Antibody variants against a Lactobacillales 3'-5' exonuclease

Let us begin with a phenylalanine. It sits on a loop of our target, a 3'-5' exonuclease from Lactobacillales, and side chains from all three heavy-chain binding loops of our starting antibody Fv gather around it.

The target sequence is: MKNKELIYWVDLTGPAVFDEIVRLTIMDINNNVLFNHTFNTKLVDWWYSDLNGIKPEETYNEQQFENYKNKIQTIFNHASKLITFNASTFFLEKQGINLINKQIIDLADPFRVAGDENDTIDNLCTYYGYKLPDNIYSRTGINYAKAINYCWHKMGSNRKA

The starting design is: VH: QVQLVQSGAEVKKPGASVKVSCKASGYTFTDQSMHWVRQAPGQGLEWMGYISPFTGDTLYHQNFKDRVTMTRDTSISTAYMELSRLRSDDTAVYYCARINRKTGGQYAMDYWGQGTTVTVSS VL: DIVMSQSPSSLSASVGDRVTITCKSSQSLWPSLVGVYNLAWYQQKPGKSPKLLIYWASKLASGVPDRFSGSGSGTDFTLTISSLQPEDFATYYCQQVLNWVTFGQGTKLEIK

Computed backbone of the complex, before any changes:
Amino acid sequence: MKNKELIYWVDLTGPAVFDEIVRLTIMDINNNVLFNHTFNTKLVDWWYSDLNGIKPEETYNEQQFENYKNKIQTIFNHASKLITFNASTFFLEKQGINLINKQIIDLADPFRVAGDENDTIDNLCTYYGYKLPDNIYSRTGINYAKAINYCWHKMGSNRKA
Amino acid sequence: QVQLVQSGAEVKKPGASVKVSCKASGYTFTDQSMHWVRQAPGQGLEWMGYISPFTGDTLYHQNFKDRVTMTRDTSISTAYMELSRLRSDDTAVYYCARINRKTGGQYAMDYWGQGTTVTVSS
Amino acid sequence: DIVMSQSPSSLSASVGDRVTITCKSSQSLWPSLVGVYNLAWYQQKPGKSPKLLIYWASKLASGVPDRFSGSGSGTDFTLTISSLQPEDFATYYCQQVLNWVTFGQGTKLEIK
Repeated sequence: MKNKELIYWVDLTGPAVFDEIVRLTIMDINNNVLFNHTFNTKLVDWWYSDLNGIKPEETYNEQQFENYKNKIQTIFNHASKLITFNASTFFLEKQGINLINKQIIDLADPFRVAGDENDTIDNLCTYYGYKLPDNIYSRTGINYAKAINYCWHKMGSNRKA
Repeated sequence: QVQLVQSGAEVKKPGASVKVSCKASGYTFTDQSMHWVRQAPGQGLEWMGYISPFTGDTLYHQNFKDRVTMTRDTSISTAYMELSRLRSDDTAVYYCARINRKTGGQYAMDYWGQGTTVTVSS
Repeated sequence: DIVMSQSPSSLSASVGDRVTITCKSSQSLWPSLVGVYNLAWYQQKPGKSPKLLIYWASKLASGVPDRFSGSGSGTDFTLTISSLQPEDFATYYCQQVLNWVTFGQGTKLEIK
């Protein structure tokens, strides 16, 4: 349990220091969903609302991130390795999650070498042959976490072959 | 039209506190983050922290974390920055500035207050 | 904190000159779903508040003359003034907002 590898996906209100997590999905490497929630940020609008498929009004009846903090921490405590895509640990740590001694594997790193604009989840998925829904507004955190997990397994399989 | 109007200049002794106000008009106060930036004489701009006027949530730069308190009063669209245990090197102009964080926003400080000079001297 | 380093620290130039000011960040400023770099440029005249010139590395703020332009990618950004006017002599700051908020140390542009 404590040596598990976990996949996580984070949706933000925007990219800046004053932004916050609006959705978090955590999954194990067998595609079992361990956490999948949107959060009430108490904001009526934010920069990413038109880009990530999460409208502010969809969050009004949700709990705040703080209400889940202990549950999120417990889930991460069971893992030594966390796999993600383009998700800085800054926002998790700012919002009270301790990730000390975790290995963070960001699948965007190879695409950053090719250039910043190549670090999209769509480019990762195209490279490894994974199909995400075409419409951004129909994509879920589970869609993204499964995509990350699929591509992670492909990367590991290639190294061992 | 967007306007940020700050309180007047202050002269303080070391060890005292100062509270600077910033009254916003011309936009919905709770929609935007409010930031505080200071500038010592002849020096560059130094970010102190921000407040979300809607939630009251704050984030302070480590250099100020144990001395600064940022608050707001949404009924009068006013943000406040209080700096305690003042030292002579806190002498600076203190600015409020908003960041437009809404859909399509610049994610930059598009409007600034006029600045409040705080002088800390014996 | 992401460190923002400006070059040069000061610059003397004449009216009509082309001027380039550079800003380097300690890490890439590419975090946006819209595919833009979150880098801003400000102009500040003595005794005045800073004024936003450029946002998203290359977009002119409202009311800014088109002799100002911004460019760059990754960690390397530039502000260019194509033909200096007398009102352009000021101090210029770059800024990022991704990891804390940090400004460059400033570039003072003086008349020659």

Numbering runs sequentially along each chain, which makes that phenylalanine target Phe18. Every structure here, and every verdict on binding, is computed rather than measured. Each step edits the running best and is compared with it.

Step 1. We change heavy-chain tyrosine 107 to serine, and predicted binding is reduced. From CDR-H3, the tyrosine lies against target Pro15, Ala16, Phe18, Asp19 and Trp47, with a hydrogen bond to Asp19. The serine cannot be placed reliably, so we can only infer that the broad ring is missed. We keep the tyrosine.

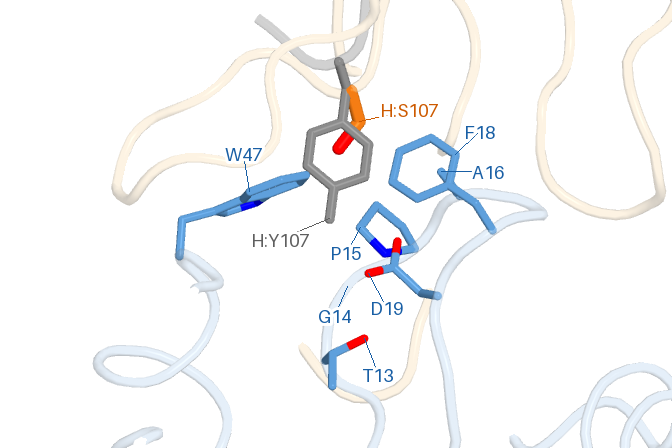
Heavy-chain tyrosine 107 (gray) to serine (orange), with target residues including Pro15, Phe18, Asp19 and Trp47 in blue. Throughout, dashed lines are the polar contacts of just the one model drawn; the text counts only contacts that most of the models share.

Step 2. With light-chain proline 31 to valine, in CDR-L1, the modelled interaction gets much stronger. Both residues touch target Pro15, so the local contact hardly explains the gain. Elsewhere, heavy-chain Ser33 meets target Phe18, heavy-chain Tyr50 reaches target Val17, and heavy-chain Thr103 trades a hydrogen bond to target Ser49 for contact with Trp47. Releasing proline's backbone constraint may let the antibody settle differently. The valine goes forward.

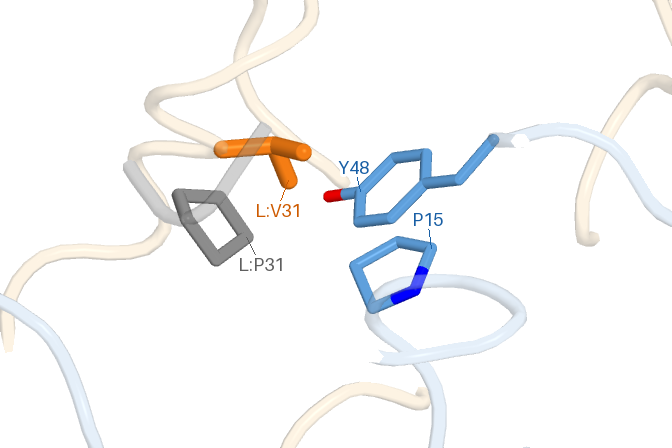
Light-chain proline 31 to valine, beside target Pro15 and Tyr48.

Step 3. We pair heavy-chain threonine 103 to serine with heavy-chain glycine 104 to tyrosine, and the variant is predicted to bind worse. The threonine rests against target Trp47, which the serine only grazes. The tyrosine, replacing a glycine that just brushes Trp47, contacts target Tyr48 and hydrogen-bonds to Asp50. Losing threonine's methyl group or glycine's flexibility in CDR-H3 may outweigh those additions, but we cannot separate the edits. Neither is kept.

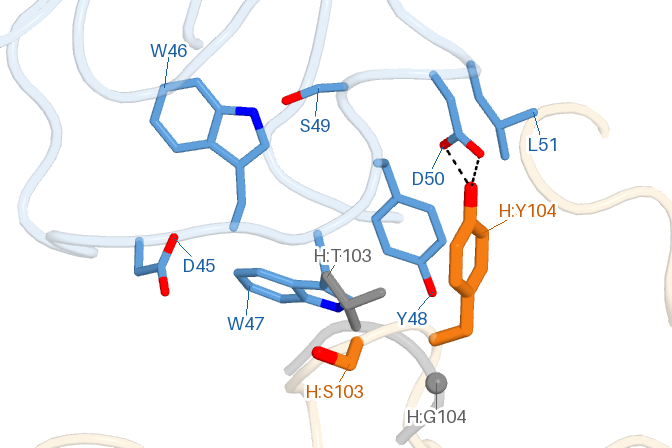
Heavy-chain threonine 103 to serine and glycine 104 to tyrosine, near target Trp47, Tyr48 and Asp50.

Step 4. Heavy-chain tyrosine 107 to methionine is predicted to destabilize the complex greatly. In the running best, the ring spans target Pro15, Ala16, Phe18 and Trp47, whereas methionine retains only Pro15. The recently gained contacts of heavy-chain Ser33 and Tyr50 also disappear. Hydrophobicity alone seems a poor substitute for a flat aromatic surface, and the tyrosine stays.

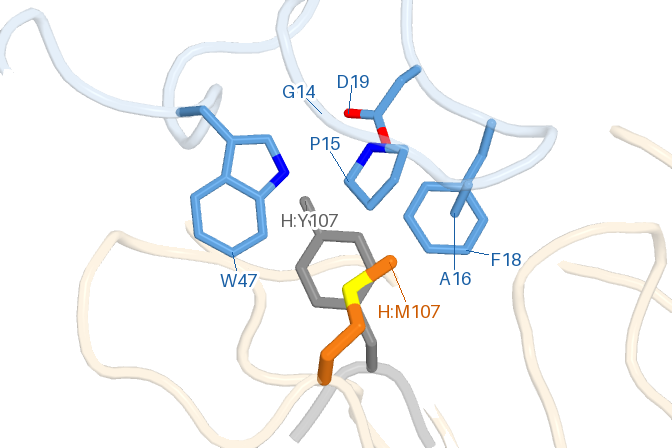
Heavy-chain tyrosine 107 to methionine, among target Pro15, Ala16, Phe18 and Trp47.

Step 5. Light-chain serine 32 to threonine leaves predicted binding essentially unchanged. Either residue hydrogen-bonds to target Asn86 and Asp119. Threonine adds packing against Asp119 and Thr120 but gives up a hydrogen bond to the Asp119 backbone. That looks like an even trade between two hydroxyl-bearing side chains, and we stay with serine.

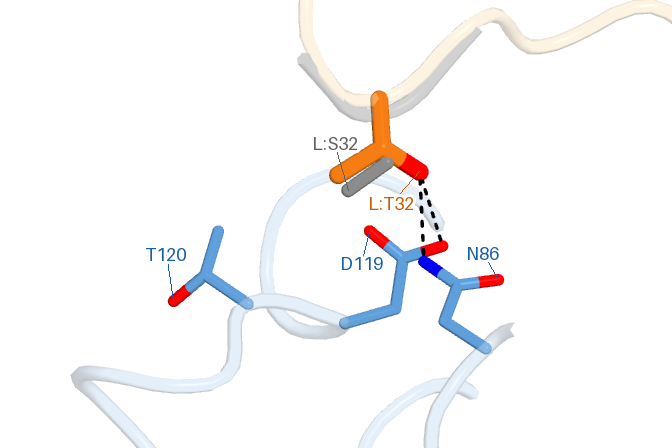
Light-chain serine 32 to threonine, with target Asn86, Asp119 and Thr120.

Step 6. We combine heavy-chain serine 52 to leucine with light-chain valine 34 to methionine, and predicted binding is improved. The serine, in CDR-H2, has no consistent partner, while leucine reaches target Phe18 and Leu43. The methionine keeps valine's contacts with target Trp47 and Tyr48 and adds Pro15. Salt bridges also appear from heavy-chain Asp57 to target Lys42 and from heavy-chain Lys102 to target Asp45. Longer nonpolar side chains plausibly fill space beside both hydrophobic patches, though the credit belongs to the pair. Both go forward.

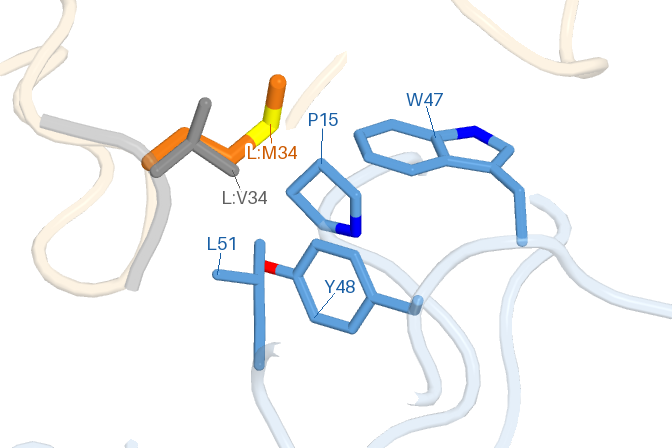
Light-chain valine 34 to methionine, with target Pro15, Trp47, Tyr48 and Leu51.

Step 7. After light-chain tryptophan 30 to arginine, the modelled interaction is about as strong as before. Tryptophan lies along target Asp116 and Glu117, hydrogen-bonding to the Asp116 backbone and to Asp119. Arginine suits this acidic stretch, forming a salt bridge with Asp119 and a hydrogen bond to the Glu117 backbone. Perhaps the charge pairing only repays the loss of the ring and the cost of shedding water. Tryptophan remains.

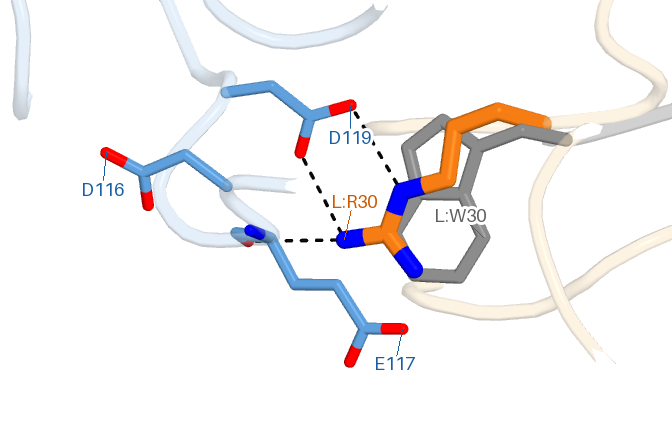
Light-chain tryptophan 30 to arginine, facing target Asp116, Glu117 and Asp119.

Step 8. Light-chain leucine 33 to tryptophan is inferior by the score. The larger residue keeps leucine's contacts with target Tyr48 and Leu51 and extends to Gly14 and Pro15. But notice what happens to target Trp47: it loses its packing and hydrogen bond with heavy-chain Tyr107, and its backbone hydrogen bond with heavy-chain Arg101. The added bulk may disturb more valuable contacts than it makes, so we retain leucine.

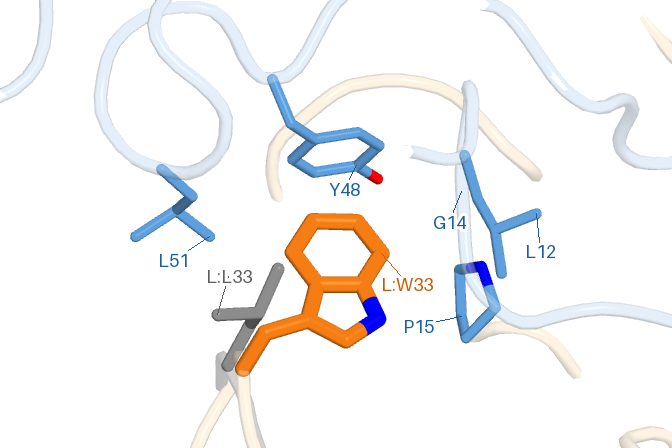
Light-chain leucine 33 to tryptophan, near target Gly14, Pro15, Tyr48 and Leu51.

Step 9. We change heavy-chain tyrosine 50 to tryptophan, and the modelled interaction gets weaker. Tyrosine, in CDR-H2, touches target Val17 and Phe18, but tryptophan touches only Phe18. Heavy-chain Ser33 and Leu52 also lose hold of that phenylalanine, which suggests that the wider ring crowds its neighbours. The edit is dropped.

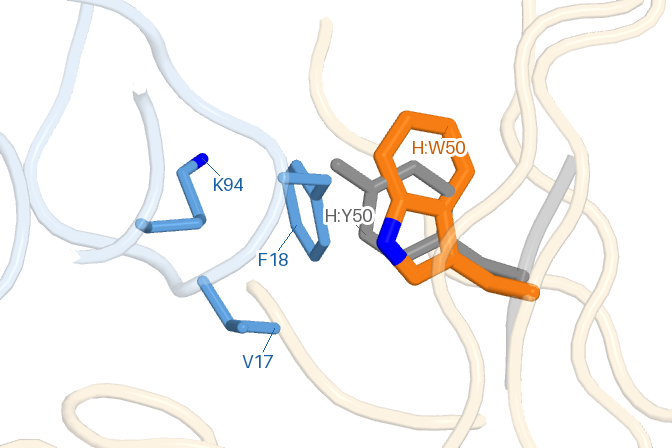
Heavy-chain tyrosine 50 to tryptophan, with target Val17, Phe18 and Lys94.

Step 10. Heavy-chain threonine 55 to asparagine is predicted to stabilize the complex. Threonine simply leans on target Lys42, whereas asparagine hydrogen-bonds to its backbone. In addition, heavy-chain His35 now contacts target Phe18, and heavy-chain Phe54 contacts target Leu43. The amide may anchor CDR-H2 where the surrounding side chains fit more closely. This becomes the running best.

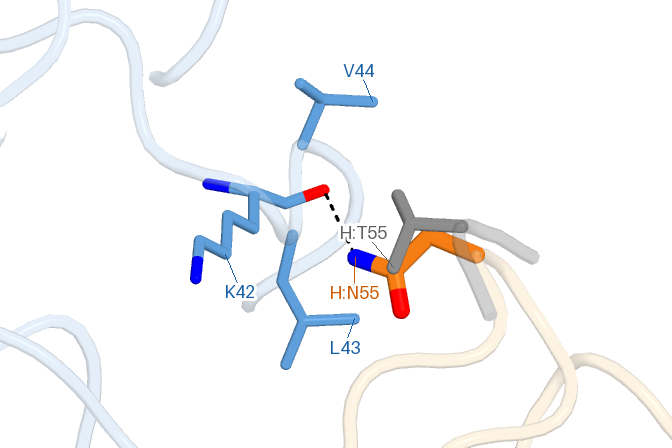
Heavy-chain threonine 55 to asparagine, beside target Lys42, Leu43 and Val44.

Step 11. With heavy-chain serine 33 to tyrosine, in CDR-H1, the design is predicted to bind worse. Serine already touches target Phe18. Tyrosine keeps that contact, hydrogen-bonds to the Phe18 backbone and reaches target Leu43, yet heavy-chain His35 and Leu52 both come away from the phenylalanine. A small residue probably leaves room for them, and we keep serine.

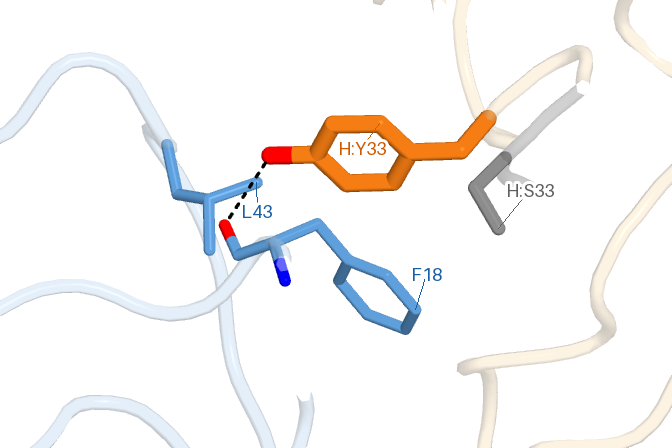
Heavy-chain serine 33 to tyrosine, next to target Phe18 and Leu43.

Step 12. Heavy-chain arginine 101 to glycine reduces predicted binding. This CDR-H3 arginine lies against target Phe18 and Leu43, forms a salt bridge with Asp45 and makes a backbone hydrogen bond to Trp47. Glycine has only glancing contact with Phe18 and Trp47. A long stem with a charged tip appears well matched to a nonpolar patch bordered by an acid, so arginine stays.

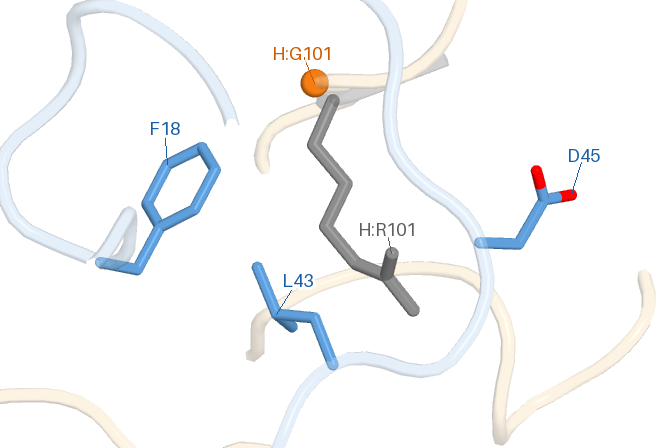
Heavy-chain arginine 101 to glycine, with target Phe18, Leu43 and Asp45.

Step 13. We change light-chain asparagine 99 to valine, in CDR-L3, and the modelled interaction weakens. Both side chains touch target Phe90, so that contact does not explain the result. Farther away, heavy-chain His35 loses target Phe18 and heavy-chain Arg101 loses target Leu43, so the effect could be indirect. We keep asparagine.

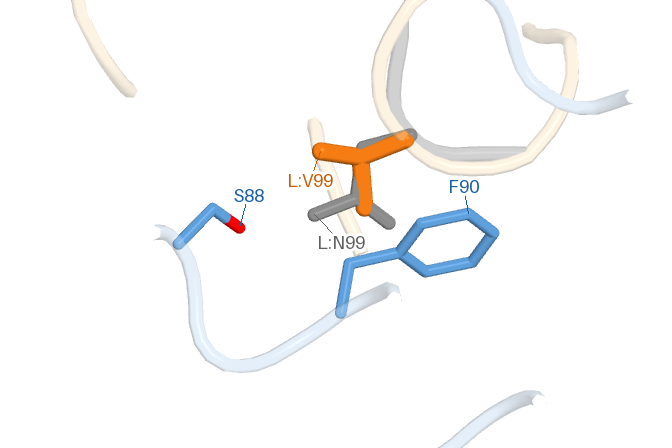
Light-chain asparagine 99 to valine, near target Ser88 and Phe90.

Step 14. Heavy-chain tyrosine 50 to phenylalanine comes with heavy-chain arginine 101 to lysine, and predicted binding is sharply reduced. Phenylalanine preserves the contacts with target Val17 and Phe18. Lysine still touches Phe18 but lacks arginine's links to target Leu43, Asp45 and Trp47, and heavy-chain Asn55 loses its hydrogen bond to the target backbone. The contacts cast suspicion on lysine, but the missing tyrosine hydroxyl may matter too. Neither edit goes forward.

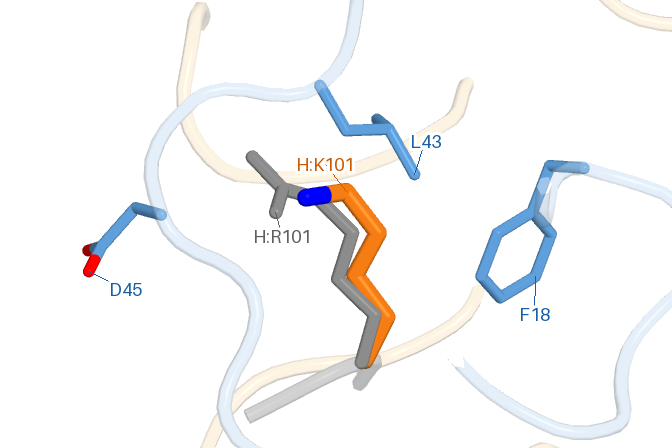
Heavy-chain arginine 101 to lysine, with target Phe18, Leu43 and Asp45.

Step 15. Light-chain asparagine 99 to isoleucine is predicted to destabilize the complex. As with valine, contact with target Phe90 survives, while heavy-chain His35 parts from target Phe18 and heavy-chain Arg101 from target Leu43. Both replacements are nonpolar and branch close to the backbone, which may suit this loop poorly. Asparagine remains.

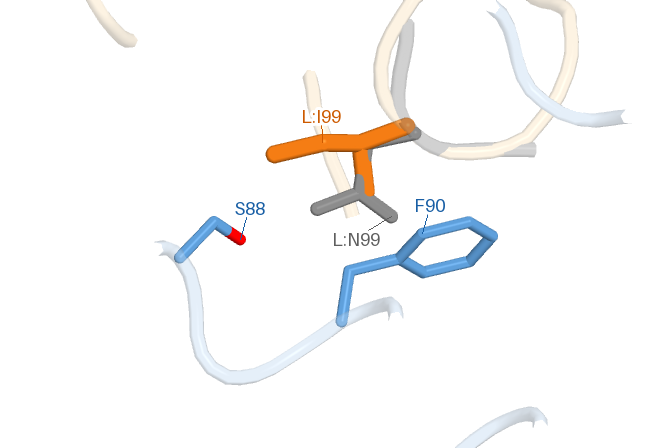
Light-chain asparagine 99 to isoleucine, near target Ser88 and Phe90.

The overall best is therefore the design from step 10, which is predicted to bind far better than the start and has a confidently modelled interface. It carries light-chain proline 31 to valine and valine 34 to methionine, together with heavy-chain serine 52 to leucine and threonine 55 to asparagine.

Its sequence is: VH: QVQLVQSGAEVKKPGASVKVSCKASGYTFTDQSMHWVRQAPGQGLEWMGYILPFNGDTLYHQNFKDRVTMTRDTSISTAYMELSRLRSDDTAVYYCARINRKTGGQYAMDYWGQGTTVTVSS VL: DIVMSQSPSSLSASVGDRVTITCKSSQSLWVSLMGVYNLAWYQQKPGKSPKLLIYWASKLASGVPDRFSGSGSGTDFTLTISSLQPEDFATYYCQQVLNWVTFGQGTKLEIK

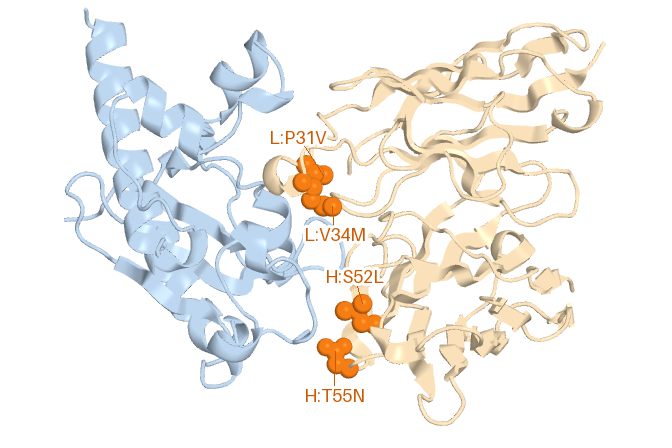
The whole final complex, with the target pale blue, the binder pale orange and the side chains that differ from the start as orange spheres.

So what does this target want? The predictions favor a close, shared fit around target Phe18: on the heavy chain, a small serine at 33, tyrosines at 50 and 107, and an arginine at 101 that also reaches target Asp45. They favor an amide at heavy-chain 55 for the backbone of target Lys42, and valine over proline at light-chain 31, beside target Pro15. Heavy-chain Leu52 and light-chain Met34 are favored as a pair, offering nonpolar surface around target Phe18 and Trp47. The acidic edge near target Asp119 is more tolerant, accepting tryptophan or arginine at light-chain 30 and serine or threonine at light-chain 32.

The predictions advise against giving up the ring at heavy-chain 107 or the arginine at heavy-chain 101, and against valine or isoleucine at light-chain 99. They also disfavor bulkier aromatics at heavy-chain 33, heavy-chain 50 and light-chain 33, where a larger residue comes at the expense of its neighbours' contacts with target Phe18 or Trp47.